User: A phenylalanine on a short helix sits amid a greasy patch on this target, a copper-binding protein from Sphingomonadales. What does a 76-residue minibinder need there?

Target: MNARTIEIDMKNFAFVPATITLQRGAPYRLRFVNTAGGGHNFVAKAFFEQATIDPASRSTINKGEVDLGGGESGDVRLVVNRIGTYDVHCSHFMHSIFGMKGKIVVR

Starting binder: QSEEEFKREFLERAEDTLKEYGVEDVEEFAMTLYERVIEGIPFDVEQFRENVKGYSEKEKKAAKASEKIILEYLSQ

A model of the two together, with the target as the first chain:
Amino acid sequence: MNARTIEIDMKNFAFVPATITLQRGAPYRLRFVNTAGGGHNFVAKAFFEQATIDPASRSTINKGEVDLGGGESGDVRLVVNRIGTYDVHCSHFMHSIFGMKGKIVVR
Amino acid sequence: QSEEEFKREFLERAEDTLKEYGVEDVEEFAMTLYERVIEGIPFDVEQFRENVKGYSEKEKKAAKASEKIILEYLSQ
């Protein structure tokens, strides 16, 4: 599979990169890495709902979230289906207020 | 002041302030604040206050407590 890999670093308290641009219809491997010592998640319910997710990646997503403990990583392989801008955030208490949020832009 | 002594004193003071503002799970949240402080993350008060808009009263209380704790530390 010729999926493009996009690495998303989860730090205290940011996603790096904060904005991710994807092309509709292209295959991607989103590689999430939590480089912090504490837990973080990547909440992207609307984005994941519109994507076709590789069955092998389904266990990495729980209720539209990728939830990683400190030092953990996870892969999501998908094809994005719908053009739009999708907000993402960490739902750990106060993390988004501290700046842990971003966007996925599908075009 | 040793790193461990600083950590203990920070957490105790932060927990007291968080309780005063009615924040729940004060031990966990005090650790979150400690981790932010030791990483040296810049604190932009104006951006922080803007980020708080639109959040719940629970989050706004925690934000006020966080602002007090962080600004007191930075003013030392």
């Amino acid at each position: 599979m010729n999926a493009r890999t996009i690495e998303i670093d989860m730090k205290n308290f940011a996603f790096v990169p904060a904005t991710i641009t994807l092309q509709r219809g292209a295959p991607y491997r989103l590689r999430f890495v939590n480089t912090a010592g504490g837990g973080h998640n990547f909440v992207a319910k609307a984005f994941f709902e519109q994507a076709t997710i590789d069955p092998a990646s389904r266990s990495t997503i729980n209720k539209g979230e990728v939830d990683l403990g400190g030092g953990e990583s996870g892969d999501v392989r998908l094809v994005v289906n719908r053009i739009g801008t999708y907000d993402v955030h960490c739902s750990h208490f106060m993390h988004s207020i501290f700046g842990m949020k971003g966007k996925i832009v599908v075009r | 002041q040793s790193e461990e002594e600083f950590k203990r004193e920070f957490l105790e003071r932060a927990e007291d302030t968080l309780k005063e503002y009615g924040v729940e799970d004060v031990e966990e949240f005090a650790m979150t604040l400690y981790e932010r402080v030791i990483e040296g993350i810049p604190f932009d008060v104006e951006q922080f206050r803007e980020n708080v808009k639109g959040y719940s009263e629970k989050e706004k209380k925690a934000a006020k407590a966080s602002e007090k704790i962080i600004l007191e530390y930075l003013s030392q």

Model: That is target Phe98, near Phe13, Phe93, Met94 and Ile97. All structures and outcomes here come from computed models judged at the interface, not from measurements.

User: Each swap goes into the baseline, the best binder so far. Binder Phe48 rests against target Ile97 and Phe98. Does phenylalanine 48 to tyrosine tighten the hold?

Model: Seemingly not; the predicted grip loosens. The mutant has no reliable placement, so any difficulty burying the added hydroxyl is conjecture.

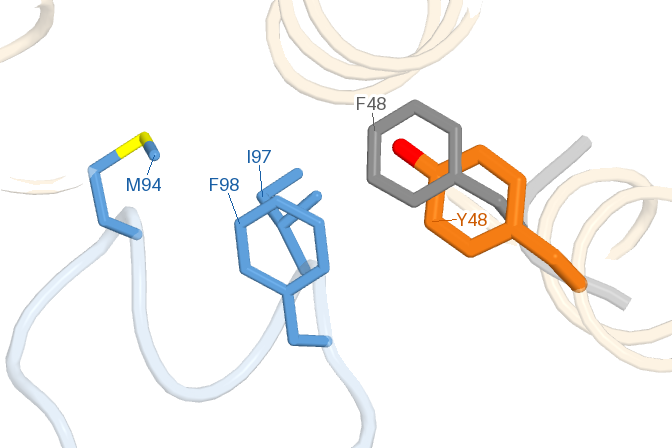
Phenylalanine 48 to tyrosine, with the old side chain gray, the new one orange, and target Met94, Ile97 and Phe98 blue. Dashes in these pictures mark polar contacts in a single prediction; the text goes by what most predictions agree on, which may be fewer bonds.

User: Binder Glu59 lies against target Phe93, Met94 and Ile97. What is the net effect of glutamate 59 to aspartate?

Model: A large loss in predicted binding, with no dependable pose. Shortening the side chain may pull its charge against the greasy patch.

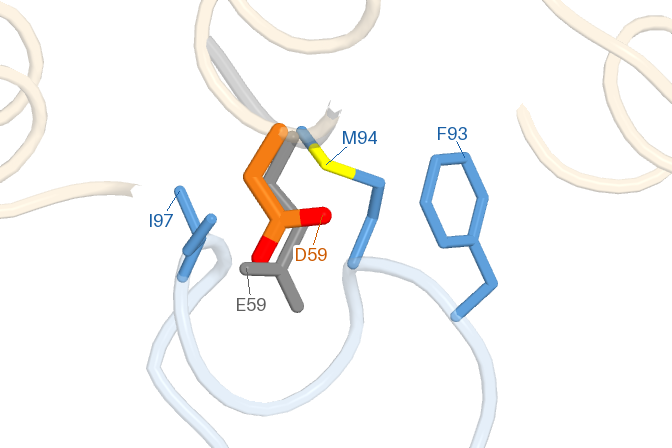
Glutamate 59 to aspartate, overlaid on the earlier pose beside target Phe93, Met94 and Ile97.

User: Binder Phe29 contacts target Phe93, Met94 and Phe98. Does phenylalanine 29 to valine improve recognition?

Model: Yes, predicted recognition improves, and this mutant becomes the baseline. Val29 touches only target Phe93, while binder Thr32 gains target Phe98. Less bulk may let the helix settle better.

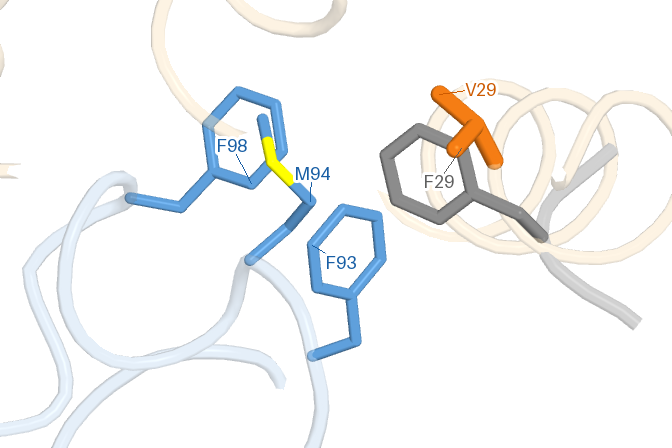
Phenylalanine 29 to valine, with target Phe93, Met94 and Phe98.

User: Binder Ala62 sits against target Phe93 and Met94. Would alanine 62 to leucine be an upgrade?

Model: No, a steep predicted downgrade. No convincing pose emerges, perhaps because leucine overfills a space suited to a methyl group.

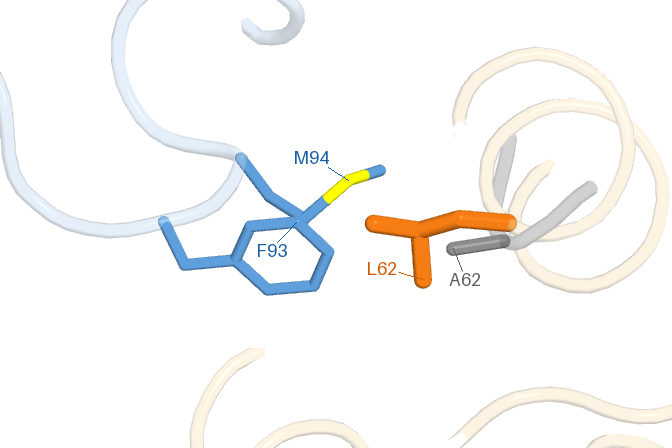
Alanine 62 to leucine, overlaid on the earlier pose beside target Phe93 and Met94.

User: Binder Val52 grazes target Ile97. How does valine 52 to alanine affect the bound state?

Model: The modelled complex is destabilised. Alanine makes no consistent target contact, so valine's branches may help enclose Ile97 or support the binder's own packing.

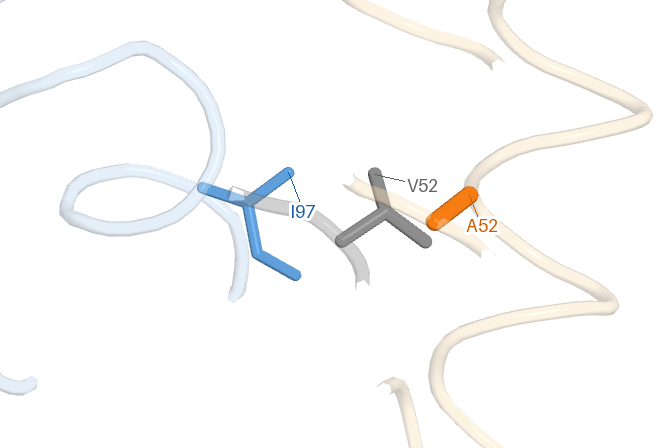
Valine 52 to alanine, with target Ile97.

User: Binder Phe48 meets target Ile97 and Phe98, while the binder's loop residue Tyr55 touches target Ile97 and hydrogen-bonds to Ser96. Does phenylalanine 48 to tyrosine with tyrosine 55 to lysine grip more tightly?

Model: Seemingly yes; the predicted grip tightens, and both swaps join the baseline. The new residues keep those interactions, and binder Asn51 and Val52 close against target Ile97. Tyr48 hurt the starting design, so context apparently matters, but neither swap can take sole credit.

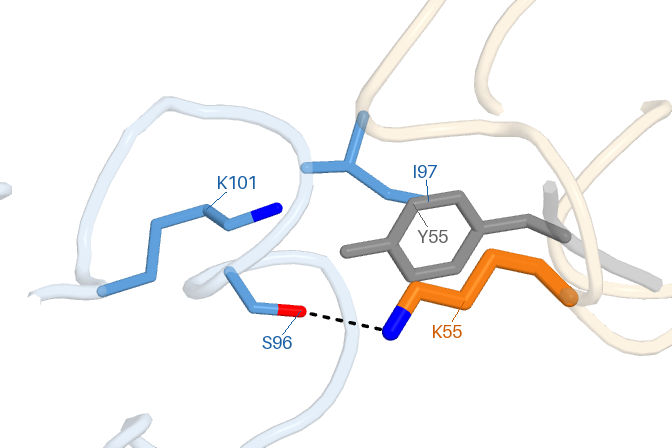
Tyrosine 55 to lysine, with target Ser96, Ile97 and Lys101.

User: Binder Tyr48 covers target Ile97 and Phe98, and binder Ala63 also meets Ile97. What is the net effect of tyrosine 48 to isoleucine plus alanine 63 to glutamine?

Model: A large predicted loss. Ile48 retains only target Phe98, Gln63 just brushes target Met94, and binder Lys55 loses its hydrogen bond. Poorer packing around target Ile97 could stem from either swap.

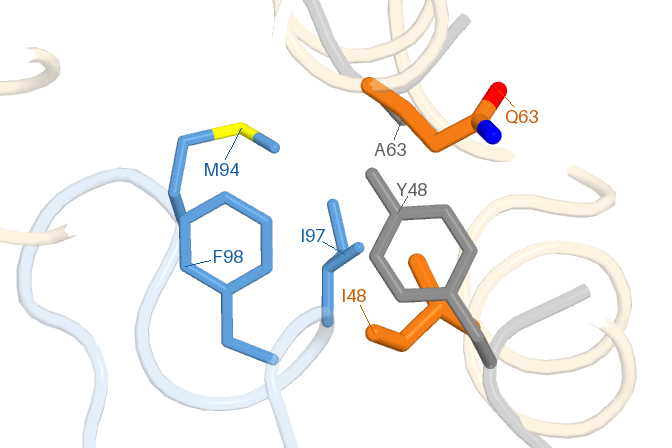
Tyrosine 48 to isoleucine and alanine 63 to glutamine, with target Met94, Ile97 and Phe98.

User: Binder Arg36 lies against target Phe13 and Phe98, hydrogen-bonding to the latter's backbone. Does arginine 36 to methionine, with tyrosine 48 to phenylalanine over target Ile97 and Phe98, improve recognition?

Model: No; predicted recognition is about the same, so the baseline stays. Both positions keep their packing. Hydrogen bonds from binder positions 36 and 55 disappear, possibly offset by binder Glu39 bonding to target Asn12.

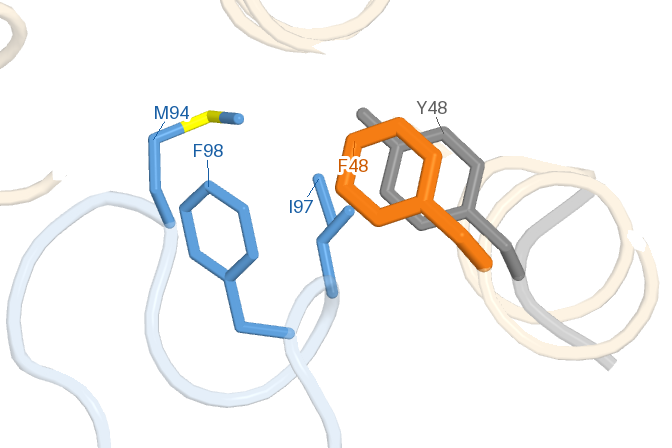
Tyrosine 48 to phenylalanine, with target Met94, Ile97 and Phe98.

User: Binder Thr32 touches target Phe13 and Phe98. Would threonine 32 to tyrosine be an upgrade?

Model: No, more of a wash in the prediction, and it is not kept. The ring adds target His95, but binder Arg36 loses its packing against target Phe98, and binder Ala62 against target Phe93. Gains and losses may cancel.

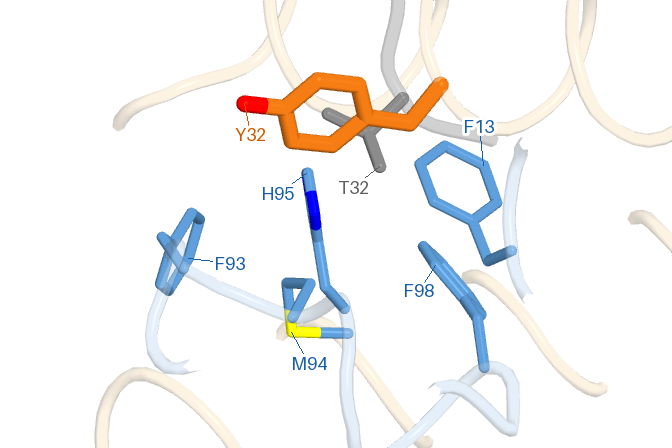
Threonine 32 to tyrosine, with target Phe13, Phe93, Met94, His95 and Phe98.

User: Binder Thr32 meets target Phe13 and Phe98, and binder Glu59 now touches target Phe93. How does threonine 32 to phenylalanine plus glutamate 59 to tyrosine affect the bound state?

Model: It is strongly destabilised in the model, with no trustworthy pose. Since position 32 tolerates tyrosine, suspicion falls on 59, though neither swap is isolated.

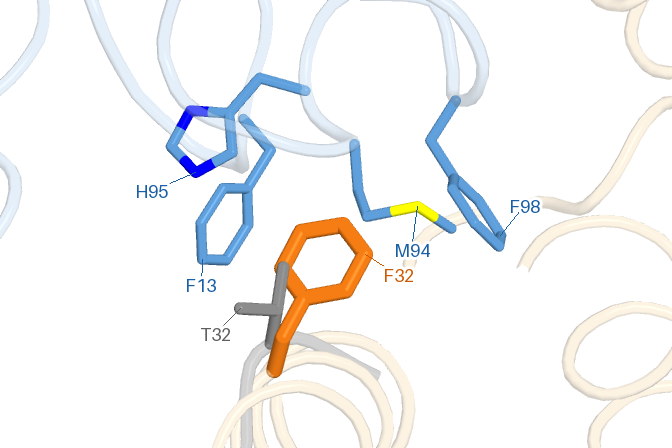
Threonine 32 to phenylalanine, with target Phe13, Met94, His95 and Phe98.

User: Binder Lys55 hydrogen-bonds to target Ser96 and leans on Ile97. Does the lysine 55 to valine mutant hold on more tightly?

Model: Seemingly not; its predicted grip loosens. Valine keeps target Ile97, but its side chain cannot hydrogen-bond. That may contribute, although an earlier mutant loses the bond without a net penalty.

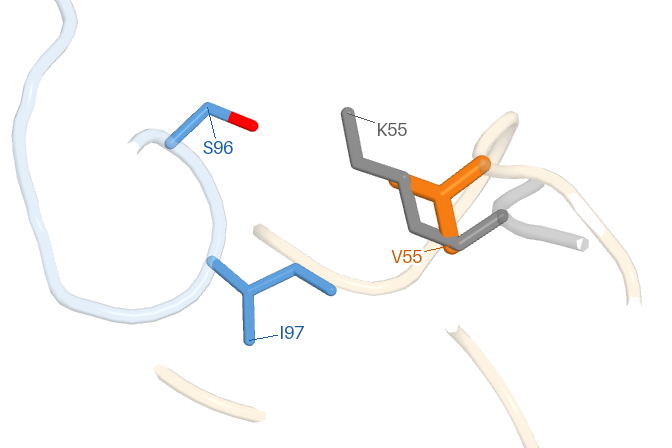
Lysine 55 to valine, with target Ser96 and Ile97.

User: Binder Tyr48 spans target Ile97 and Phe98. What is the net effect of tyrosine 48 to histidine?

Model: A net loss in computed binding. Histidine keeps target Phe98, but it and binder Val52 lose target Ile97. The smaller, more polar ring probably covers this patch less well.

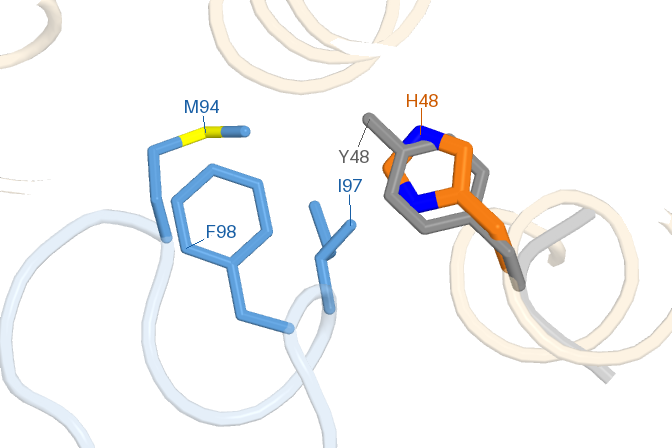
Tyrosine 48 to histidine, with target Met94, Ile97 and Phe98.

User: Binder Ala63 nestles against target Ile97. Does alanine 63 to lysine improve recognition?

Model: No, predicted recognition worsens sharply, and the mutant cannot be placed reliably. A long, charged side chain probably fits badly in this close, nonpolar spot.

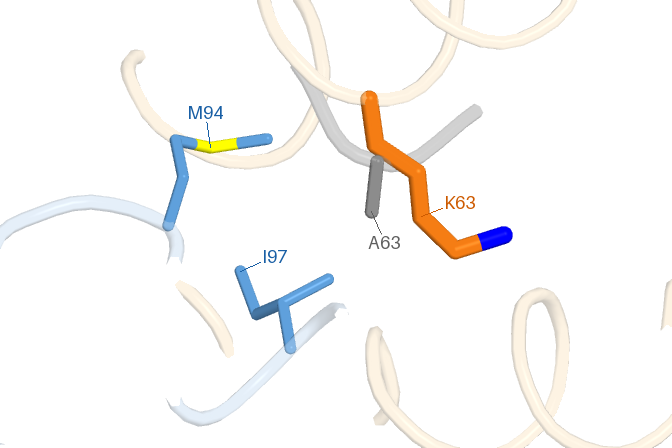
Alanine 63 to lysine, with target Met94 and Ile97.

User: Binder Glu28 only skims target Phe93. Would glutamate 28 to lysine be an upgrade?

Model: No, a predicted wash, so glutamate stays. Lysine finds no lasting target contact, suggesting that this position is too peripheral for charge reversal to matter.

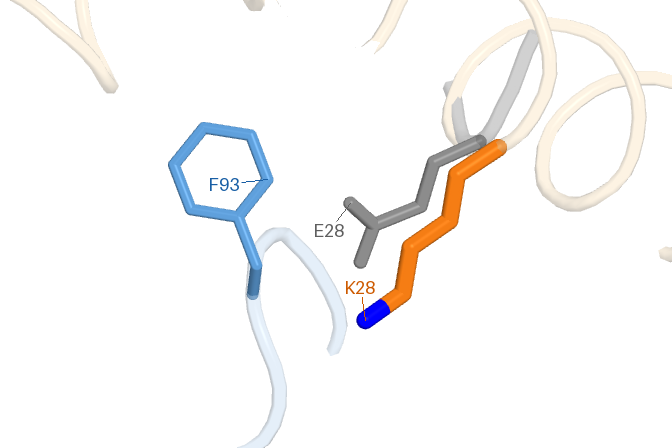
Glutamate 28 to lysine, with target Phe93.

User: Binder Glu35 rests on target Phe13. How does glutamate 35 to asparagine affect the bound state?

Model: The modelled state is essentially unaltered, and the baseline stands. Asparagine still meets target Phe13, so the charge seems dispensable.

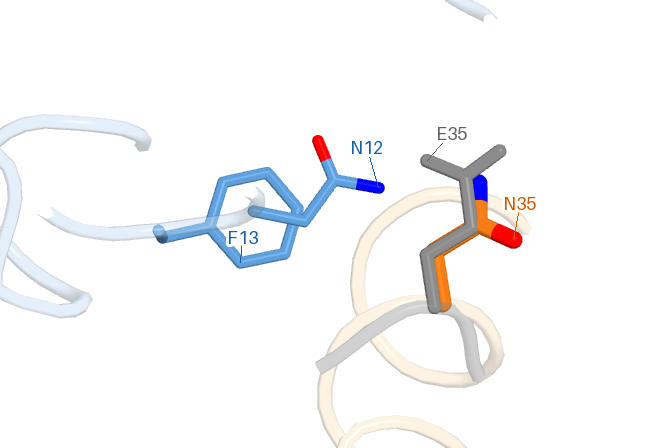
Glutamate 35 to asparagine, with target Asn12 and Phe13.

User: Binder Arg36 contacts target Phe13 and Phe98 and bonds to Phe98's backbone. Does arginine 36 to tyrosine tighten the hold?

Model: Seemingly yes; predicted binding improves, making this the baseline. Tyr36 meets the same rings without the hydrogen bond, while binder Ser66 loses target Phe98. An aromatic side chain may suit these phenylalanines better than a charged one.

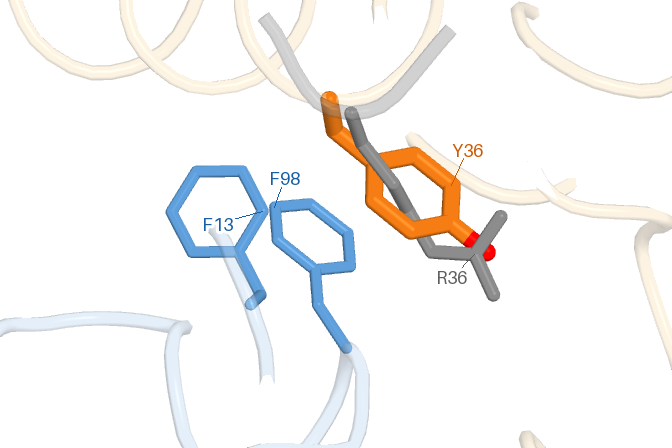
Arginine 36 to tyrosine, with target Phe13 and Phe98.

User: Binder Tyr48 covers target Ile97 and Phe98, while binder Lys55 engages target Ser96 and Ile97. What is the net effect of tyrosine 48 to isoleucine plus lysine 55 to histidine?

Model: A large predicted loss. Ile48 keeps only target Phe98, His55 touches target Ile97 without bonding to Ser96, and binder Ala63 loses target Ile97. Disrupted packing around Ile97 is again plausible, but the blame cannot be apportioned.

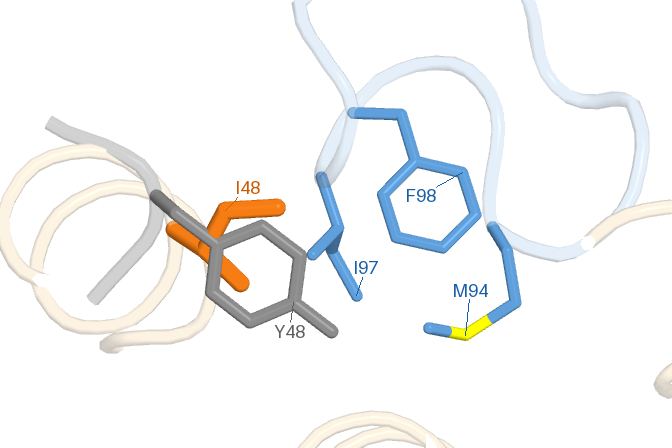
Tyrosine 48 to isoleucine, with target Met94, Ile97 and Phe98.

User: Which design comes out best overall?

Model: The one combining phenylalanine 29 to valine, arginine 36 to tyrosine, phenylalanine 48 to tyrosine and tyrosine 55 to lysine. Its predicted binding is far better than the starting design's, with a confidently modelled interface.

Final binder: QSEEEFKREFLERAEDTLKEYGVEDVEEVAMTLYEYVIEGIPFDVEQYRENVKGKSEKEKKAAKASEKIILEYLSQ

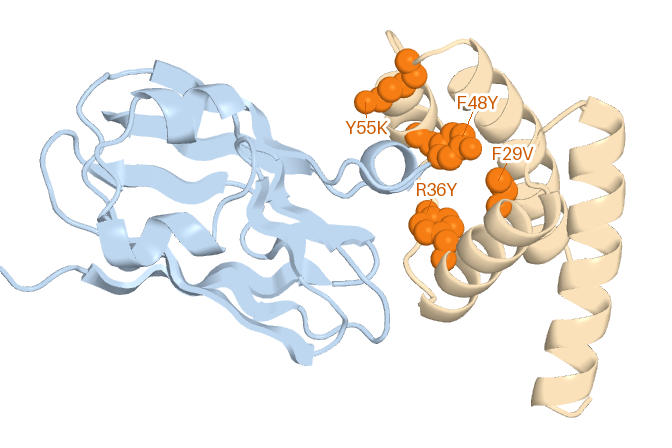
The final complex, with the target pale blue, the binder pale orange and side chains that differ from the start as orange spheres.

User: So what does this target want from a binder?

Model: The predictions favor close nonpolar packing around target Phe13, Phe93, Ile97 and Phe98. On the binder's second helix, that means a compact valine at 29 against target Phe93 and a tyrosine at 36 across target Phe13 and Phe98. Binder positions 28, 32 and 35 appear more forgiving.

On the third helix, they favor tyrosine or phenylalanine at 48, depending on context, and valine at 52 beside target Ile97. Binder loop position 55 suits a long side chain able to hydrogen-bond to target Ser96. On the fourth helix, they favor glutamate at 59 and small alanines at 62 and 63.

The changes to avoid, by these predictions, are adding bulk at binder positions 62 or 63, shortening 52, 55 or 59, and giving 48 a side chain that loses touch with target Ile97.